# Editing a minibinder against a pyridoxamine 5'-phosphate oxidase family protein from Chloroflexota

Target sequence: MIQLTDEMREALANALTDRLPVILAYVGPGGQPSISFRGTAQVYSDDQIAIWARNPEGGLGHALAVNPRIALLYRNPEKRLGWQFHGRARIVDDEAVRRTVYDNSPEPERGADPERKGKAMIVDVDRVIARGQTLMER

Starting binder: RDKHNMIFVMRDKKADLWFGILIIDEDGESGEAHFLPEDYETVAEVVAAAKAEARRQGYDPDDFTVHVSES

This is the structural model for those sequences.
Amino acid sequence: MIQLTDEMREALANALTDRLPVILAYVGPGGQPSISFRGTAQVYSDDQIAIWARNPEGGLGHALAVNPRIALLYRNPEKRLGWQFHGRARIVDDEAVRRTVYDNSPEPERGADPERKGKAMIVDVDRVIARGQTLMER
Amino acid sequence: RDKHNMIFVMRDKKADLWFGILIIDEDGESGEAHFLPEDYETVAEVVAAAKAEARRQGYDPDDFTVHVSES
Repeated sequence: MIQLTDEMREALANALTDRLPVILAYVGPGGQPSISFRGTAQVYSDDQIAIWARNPEGGLGHALAVNPRIALLYRNPEKRLGWQFHGRARIVDDEAVRRTVYDNSPEPERGADPERKGKAMIVDVDRVIARGQTLMER
Repeated sequence: RDKHNMIFVMRDKKADLWFGILIIDEDGESGEAHFLPEDYETVAEVVAAAKAEARRQGYDPDDFTVHVSES
């Protein structure tokens, strides 16, 4: 069972200001892995993580349509926290979802998309790894 | 085509200083975050340092939008 914790929620919500942005990995064209830093990762529900995707029609959106599998990595060496989240992601255009994810994104990230041209990326979490072991799985 | 190069200026309330993040996203597909190694007393100092770093890395500082937050 996946049940994202309050500790995870607090860690992700503060990740950008703590200078520990989450790393996203996804499968790009031709099976090519791609990675990038994401400042808007947030717990969305008991088993979902969200990210605000400023360019939803770009390569990320196209890649997820072909292969929705992604990983997210968070580490806080000072607090000795670390999680790798495995899941399946999709771009969501529902207005209520977009409003929630945008409003819960850090202020500088909202400032970078003041007209809300982006969309929500919702990750259904399948597995969480901590300290080299499965912490929880679906 | 869709560049999203940015400078984030954020407040570290614990240290009562400002820090900067240089976001490099030349193709709109993948972003890199480069944290400035120093913290500063003012937003203006962070912006100046971030633009100098962008220039050192071979980018045009005028392509970067600046976003300031007290979070």

All structures here are modeled, and their effects on binding are estimates that no experiment has tested.

## Design 1: Met6→Thr, Phe19→Ile

Binder Met6 rests against target Arg54 and Ala112, and binder Phe19 against target Thr17 and Arg19. How do smaller, branched side chains compare?

Prediction: The design is far inferior by the score to the starting binder, which remains the reference. It has no reliable placement on the target; lost packing is a possible cause.

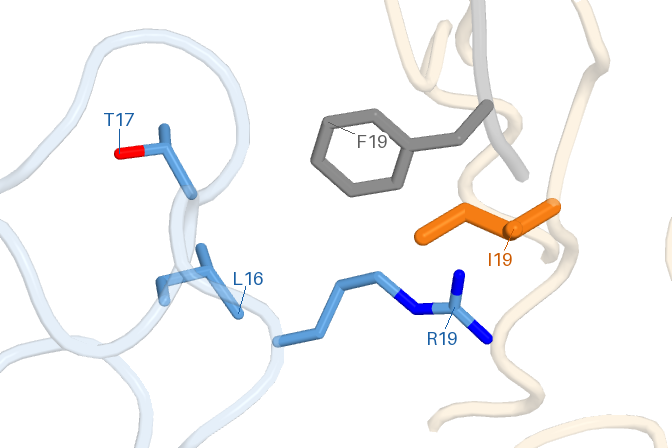
Phe19→Ile near target Leu16, Thr17 and Arg19, with the old side chain gray, the new one orange and target residues blue. The close-ups each come from a single predicted structure, whose polar contacts are dashed; the text counts only contacts that most of the models share.

## Design 2: Ser30→Lys, Phe35→His

Ser30 grazes target Ile35 and Ser36, while Phe35 lies against target Arg19 and Pro21. What do lysine and histidine do here?

Prediction: By the score, this pair is greatly inferior. The binding pose is uncertain. Histidine may cover the proline less well, or lysine's charge may be unwelcome.

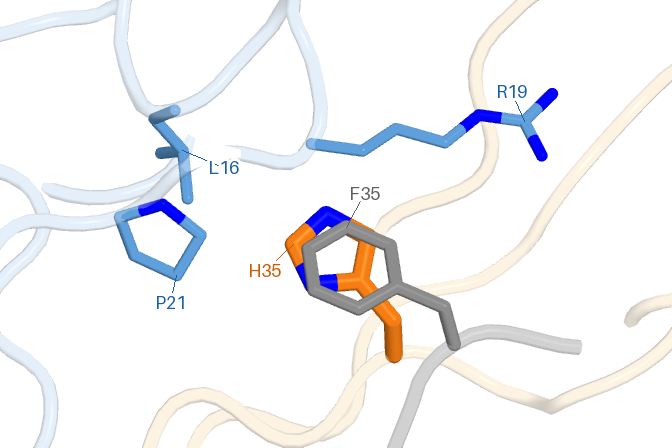
Phe35→His near target Leu16, Arg19 and Pro21.

## Design 3: Ser30→Trp, Glu70→Arg

Ser30 only brushes the target, as Glu70 does at target Glu107. What follows from a large ring and a reversed charge?

Prediction: Far superior by the score, this design becomes the reference. Trp30 packs against target Leu16, Pro21, Phe37 and Gly39 and makes a backbone hydrogen bond with Phe37. Binder Glu29 gains a hydrogen bond to target Tyr26 and a salt bridge to Arg38. Arg70 makes little contact, so tryptophan filling a nonpolar patch is the likelier cause, though neither edit is tested alone.

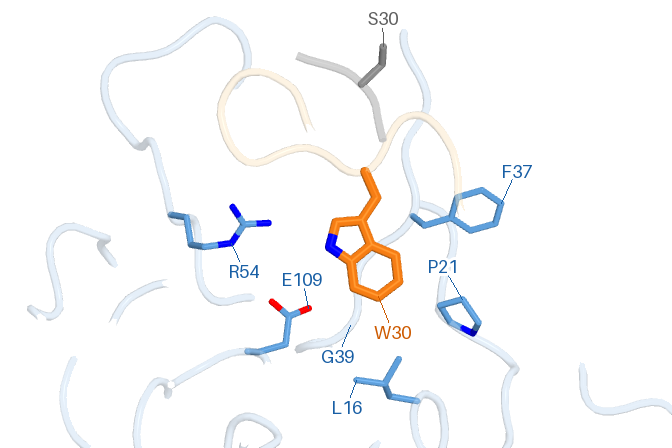
Ser30→Trp among target Leu16, Pro21, Phe37 and Gly39, with the old binder laid onto the new pose.

## Design 4: Met10→Leu, His67→Phe

Met10 touches target Leu16, Thr17 and Pro108. His67 touches target Pro108, Gly111 and Ala112, hydrogen-bonding to the Gly111 backbone. How do leucine and phenylalanine fare?

Prediction: The score rates the design as far inferior. Both residues keep their packing partners. Phenylalanine cannot make the hydrogen bond, but the contacts hardly explain so large a drop.

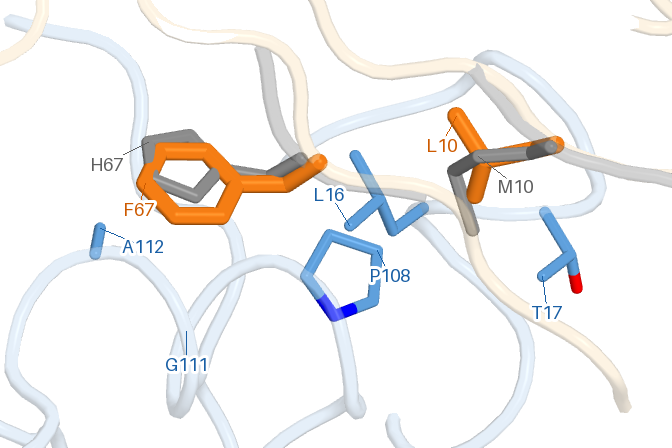
His67→Phe and Met10→Leu near target Leu16, Thr17, Pro108 and Gly111.

## Design 5: His4→Met, Met10→Leu

His4 grazes target Arg54, and Met10 contacts target Leu16, Thr17 and Pro108. What happens with this pairing?

Prediction: It is superior by the score, and both edits enter the reference. Met4 reaches target Ala112, Leu10 keeps Leu16 and Pro108, and binder Asp27 gains a backbone hydrogen bond to target Asn55. Extra nonpolar contact at Ala112 may help.

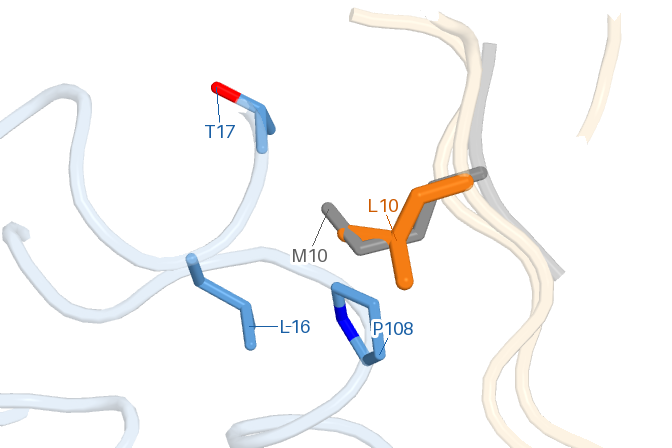
Met10→Leu beside target Leu16, Thr17 and Pro108.

## Design 6: Met6→Glu, Asp12→Ser

Met6 packs against target Ala112, and Asp12 forms a salt bridge with target Arg19. What comes of adding one acid and removing another?

Prediction: The result is much inferior by the score. Glu6 pairs with target Arg54 and Ser12 hydrogen-bonds to Arg19, but binder Met4 leaves Ala112 and binder Phe8 leaves target Leu16 and Glu109. The new salt bridge may not repay the disturbed packing.

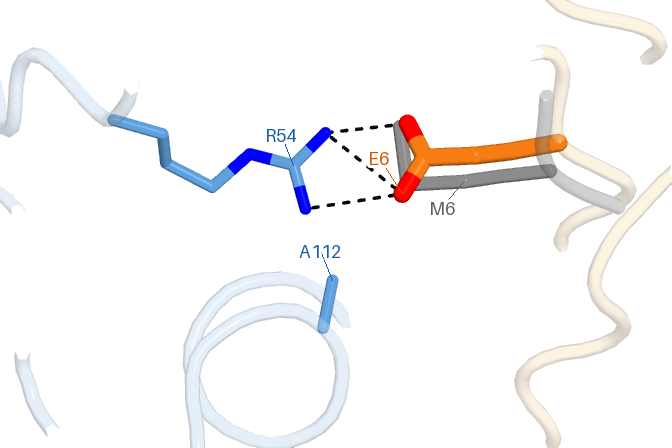
Met6→Glu near target Arg54 and Ala112.

## Design 7: Asp12→Asn, Glu38→Lys

Asp12 pairs with target Arg19; Glu38 has no lasting target contact. How does a less acidic binder compare?

Prediction: The score marks it inferior. Asn12 only skims Arg19, Lys38 finds no partner, and binder Asp27 loses its backbone bond to target Asn55. Reduced attraction to the arginine could contribute.

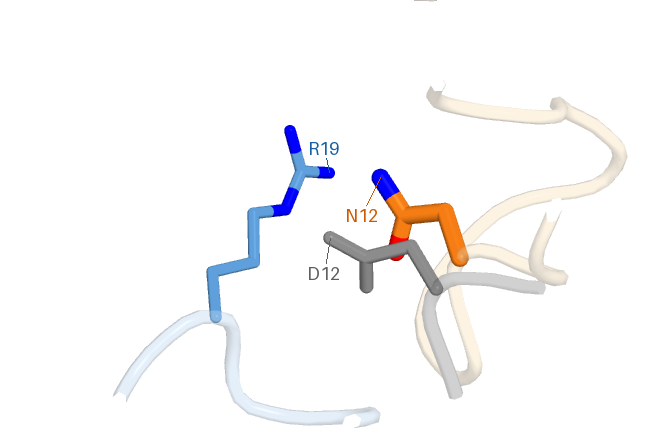
Asp12→Asn beside target Arg19.

## Design 8: Asp16→Pro, His67→Phe

Binder Asp16 sits in a loop without a regular target partner. His67 touches target Pro108 and bonds to the Gly111 backbone. What do proline and phenylalanine change?

Prediction: This design is inferior by the score. Phe67 adds packing on target Ala112, while binder Met6 loses that contact and binder Gly28 loses a backbone bond to target Arg54. Pro16 makes no steady contact but might strain its loop.

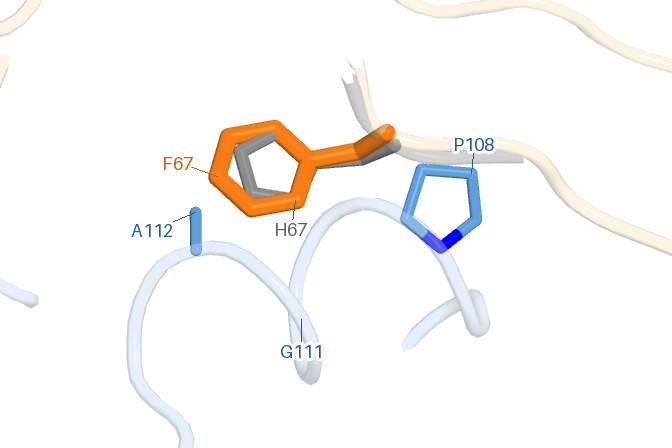
His67→Phe beside target Pro108, Gly111 and Ala112.

## Design 9: Asp25→Glu, Glu29→Lys

Asp25 forms a salt bridge with target Arg54. Glu29 forms one with target Arg38 and hydrogen-bonds to Tyr26. What if one acid lengthens and the other turns basic?

Prediction: By the score, the design is vastly inferior. No dependable pose emerges. Repulsion between Lys29 and Arg38 is plausible, though Glu25 may also matter.

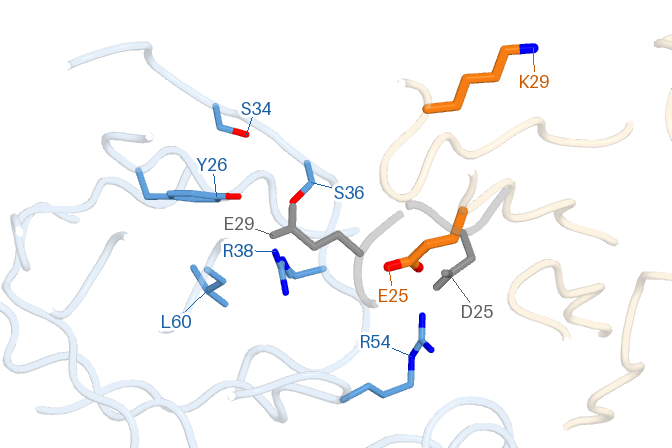
Glu29→Lys and Asp25→Glu near target Tyr26, Arg38 and Arg54, with the variant laid onto the earlier design's pose.

## Design 10: Phe19→Glu, Ala33→Tyr

Phe19 covers target Thr17 and Arg19, and Ala33 meets target Phe37. What is the effect of losing a ring at one site and gaining one at the other?

Prediction: The design scores as inferior. Glu19 forms a salt bridge with target Arg19. Tyr33 packs against target Leu16, Pro21, Phe37 and Gly39, hydrogen-bonding to Gly39 and Glu109. However, the pose shifts and binder Phe8 and Leu10 leave Leu16, suggesting that tyrosine displaces existing packing.

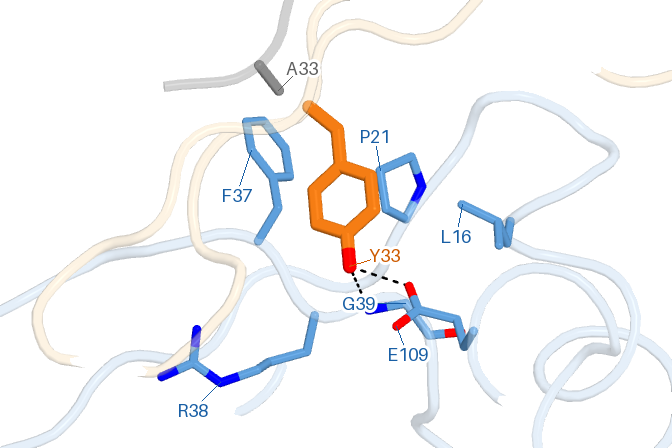
Ala33→Tyr among target Leu16, Pro21, Phe37, Gly39 and Glu109.

## Design 11: Arg11→Asp, Gly28→Thr

Arg11 brushes target Thr17, and Gly28 makes a backbone hydrogen bond to target Arg54. How do aspartate and threonine compare?

Prediction: The pair proves far inferior by the score. Asp11 has no steady partner, Thr28 merely grazes target Asn55, and binder Asp27 loses its bonds to target Asn55 and Gly59. The loop may need a backbone shape that glycine adopts most easily.

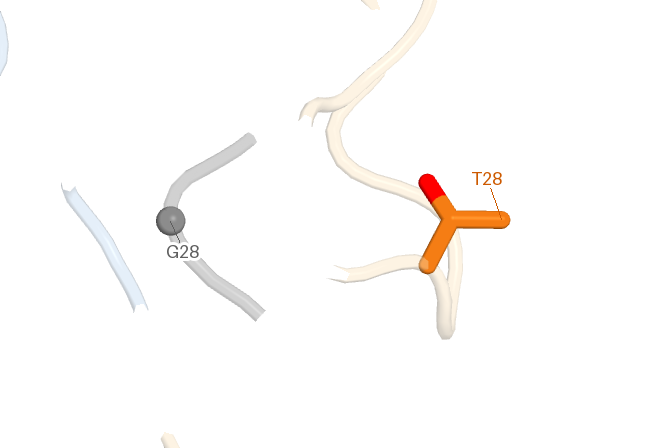
Gly28→Thr, with the old binder laid onto the new pose and no target residue close enough to draw.

## Design 12: Ile21→Tyr, Thr65→Lys, His67→Phe

Ile21 skims target Leu16, Thr65 has no stable contact, and His67 meets target Pro108 and Gly111. What do larger side chains bring?

Prediction: The score places this design far below the reference. Tyr21 packs against Leu16 while binder Phe8 and Leu10 lose it, which suggests crowding. Phe67 adds contact with target Glu107, and Lys65 finds no partner.

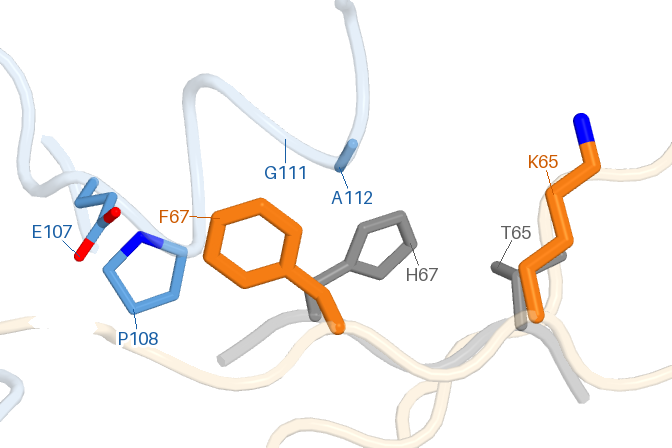
His67→Phe and Thr65→Lys, with target Glu107, Pro108, Gly111 and Ala112.

## Design 13: Phe19→Asn, Asp27→His

Phe19 lies on target Thr17 and Arg19. Asp27 hydrogen-bonds to target Asn55 and the Gly59 backbone. How do these replacements fare?

Prediction: They are greatly inferior by the score. Asn19 touches only Arg19, and His27 keeps only the backbone bond to Asn55. Reduced packing and lost side-chain bonds could both contribute.

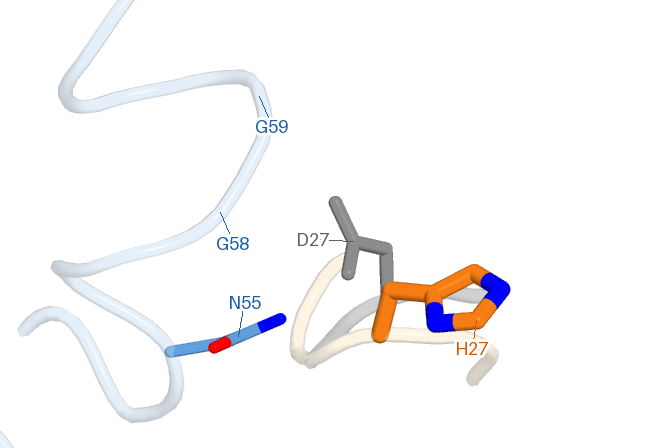
Asp27→His near target Asn55, Gly58 and Gly59.

## Design 14: Phe19→Glu, Gly28→Leu

Phe19 contacts target Thr17 and Arg19, while Gly28 bonds to target Arg54 through its backbone. What do glutamate and leucine do?

Prediction: Far inferior by the score, the design cannot be placed with confidence. Glu19 still allows a pose in design 10, so suspicion falls on Leu28 distorting the loop.

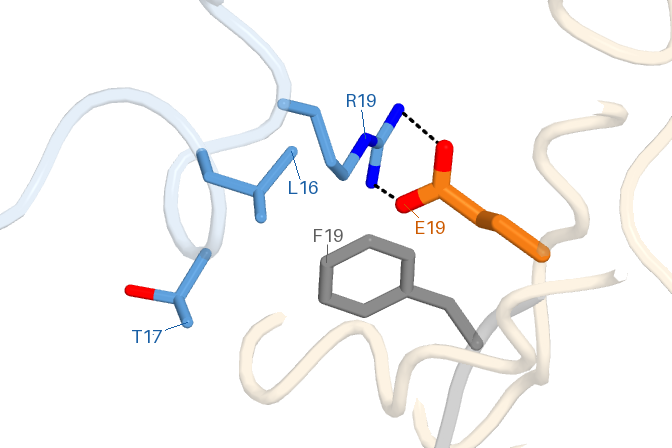
Phe19→Glu near target Leu16, Thr17 and Arg19.

## Design 15: Glu29→Asp, Arg70→Met

Glu29 bonds to and packs against target Tyr26 and Arg38. Arg70 makes a backbone bond to target Glu107. What follows from a shorter acid and a neutral side chain?

Prediction: The design is inferior by the score. Those bonds survive and Met70 packs against Glu107, but Asp29 trades packing on Tyr26 and Arg38 for target Ser36. Shorter reach, or the loss of positive charge near Glu107, may be responsible.

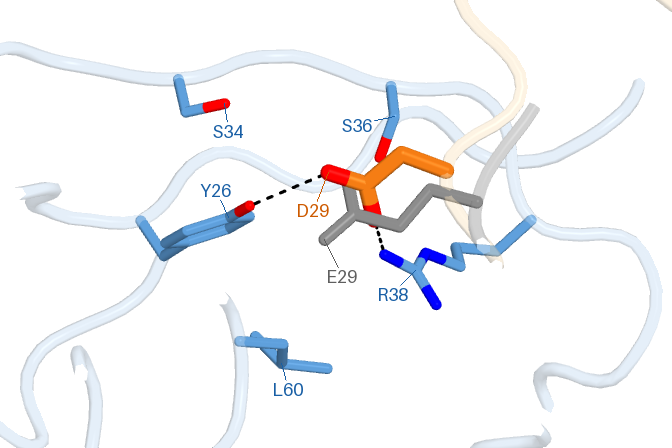
Glu29→Asp near target Tyr26, Ser36 and Arg38.

## Design 16: Asp12→Asn, Ile23→Gly, His67→Phe

Asp12 pairs with target Arg19, Ile23 has no steady target contact, and His67 meets target Pro108 and Gly111. How does this combination compare?

Prediction: The score finds it superior, making it the new reference. Asn12 gives up the salt bridge, Phe67 adds target Glu107, and binder Trp30 trades target Leu16 for Arg54 and regains its backbone bond with Phe37. Asn12 and Phe67 both appear in inferior designs, so context seems to matter. Gly23 makes no steady contact but may give Trp30 room to settle; no design isolates it.

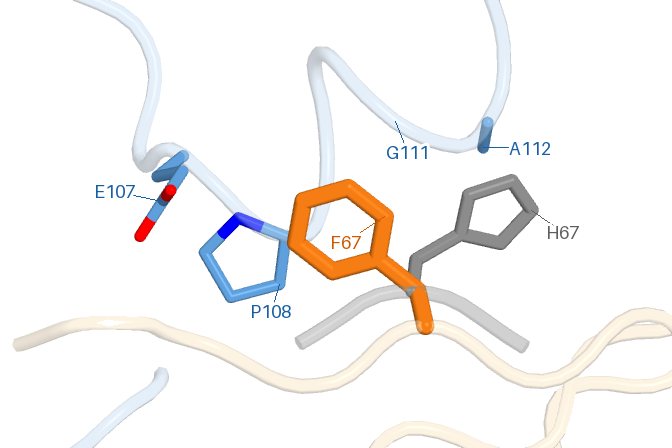
His67→Phe beside target Glu107, Pro108, Gly111 and Ala112.

## What this target wants from a binder

Design 16 is the best overall, far superior to the start by the score and with a confidently modeled interface. It carries His4→Met, Met10→Leu, Asp12→Asn, Ile23→Gly, Ser30→Trp, His67→Phe and Glu70→Arg.

Final binder: RDKMNMIFVLRNKKADLWFGILGIDEDGEWGEAHFLPEDYETVAEVVAAAKAEARRQGYDPDDFTVFVSRS

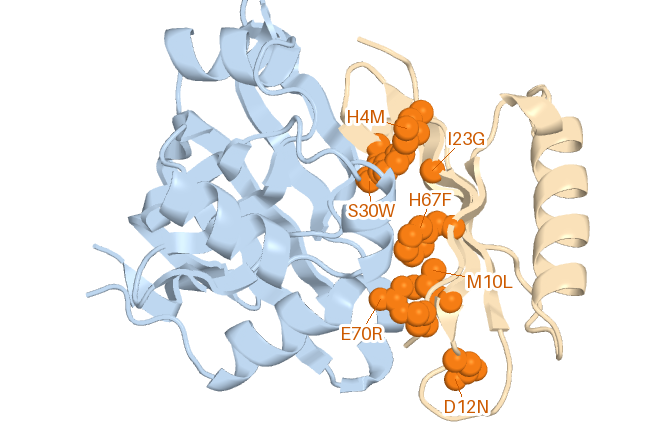
The final complex, with the target pale blue, the binder pale orange and side chains that differ from the start as orange spheres.

The predictions favor a largely nonpolar binder face. Trp30 lies against target Phe37, with small Ala33 nearby. Binder Phe19 and Phe35 flank target Arg19, Phe8 and Leu10 cover target Pro108, and Met4 and Met6 meet target Ala112. Phenylalanine at binder position 67 succeeds in only one combination.

They also favor matched polar partners: binder Asp25 for target Arg54, Asp27 for Asn55 and Gly59, Glu29 for Tyr26 and Arg38, Asp39 for Arg19, and Arg70 for Glu107. Glycine seems to suit the loop at binder position 28.

Although every design combines edits, the predictions argue against replacing Phe19, making positions 6 or 35 polar, shortening or reversing the acid at 29, adding a side chain at 28, or crowding target Leu16 with tyrosine at 21 or 33.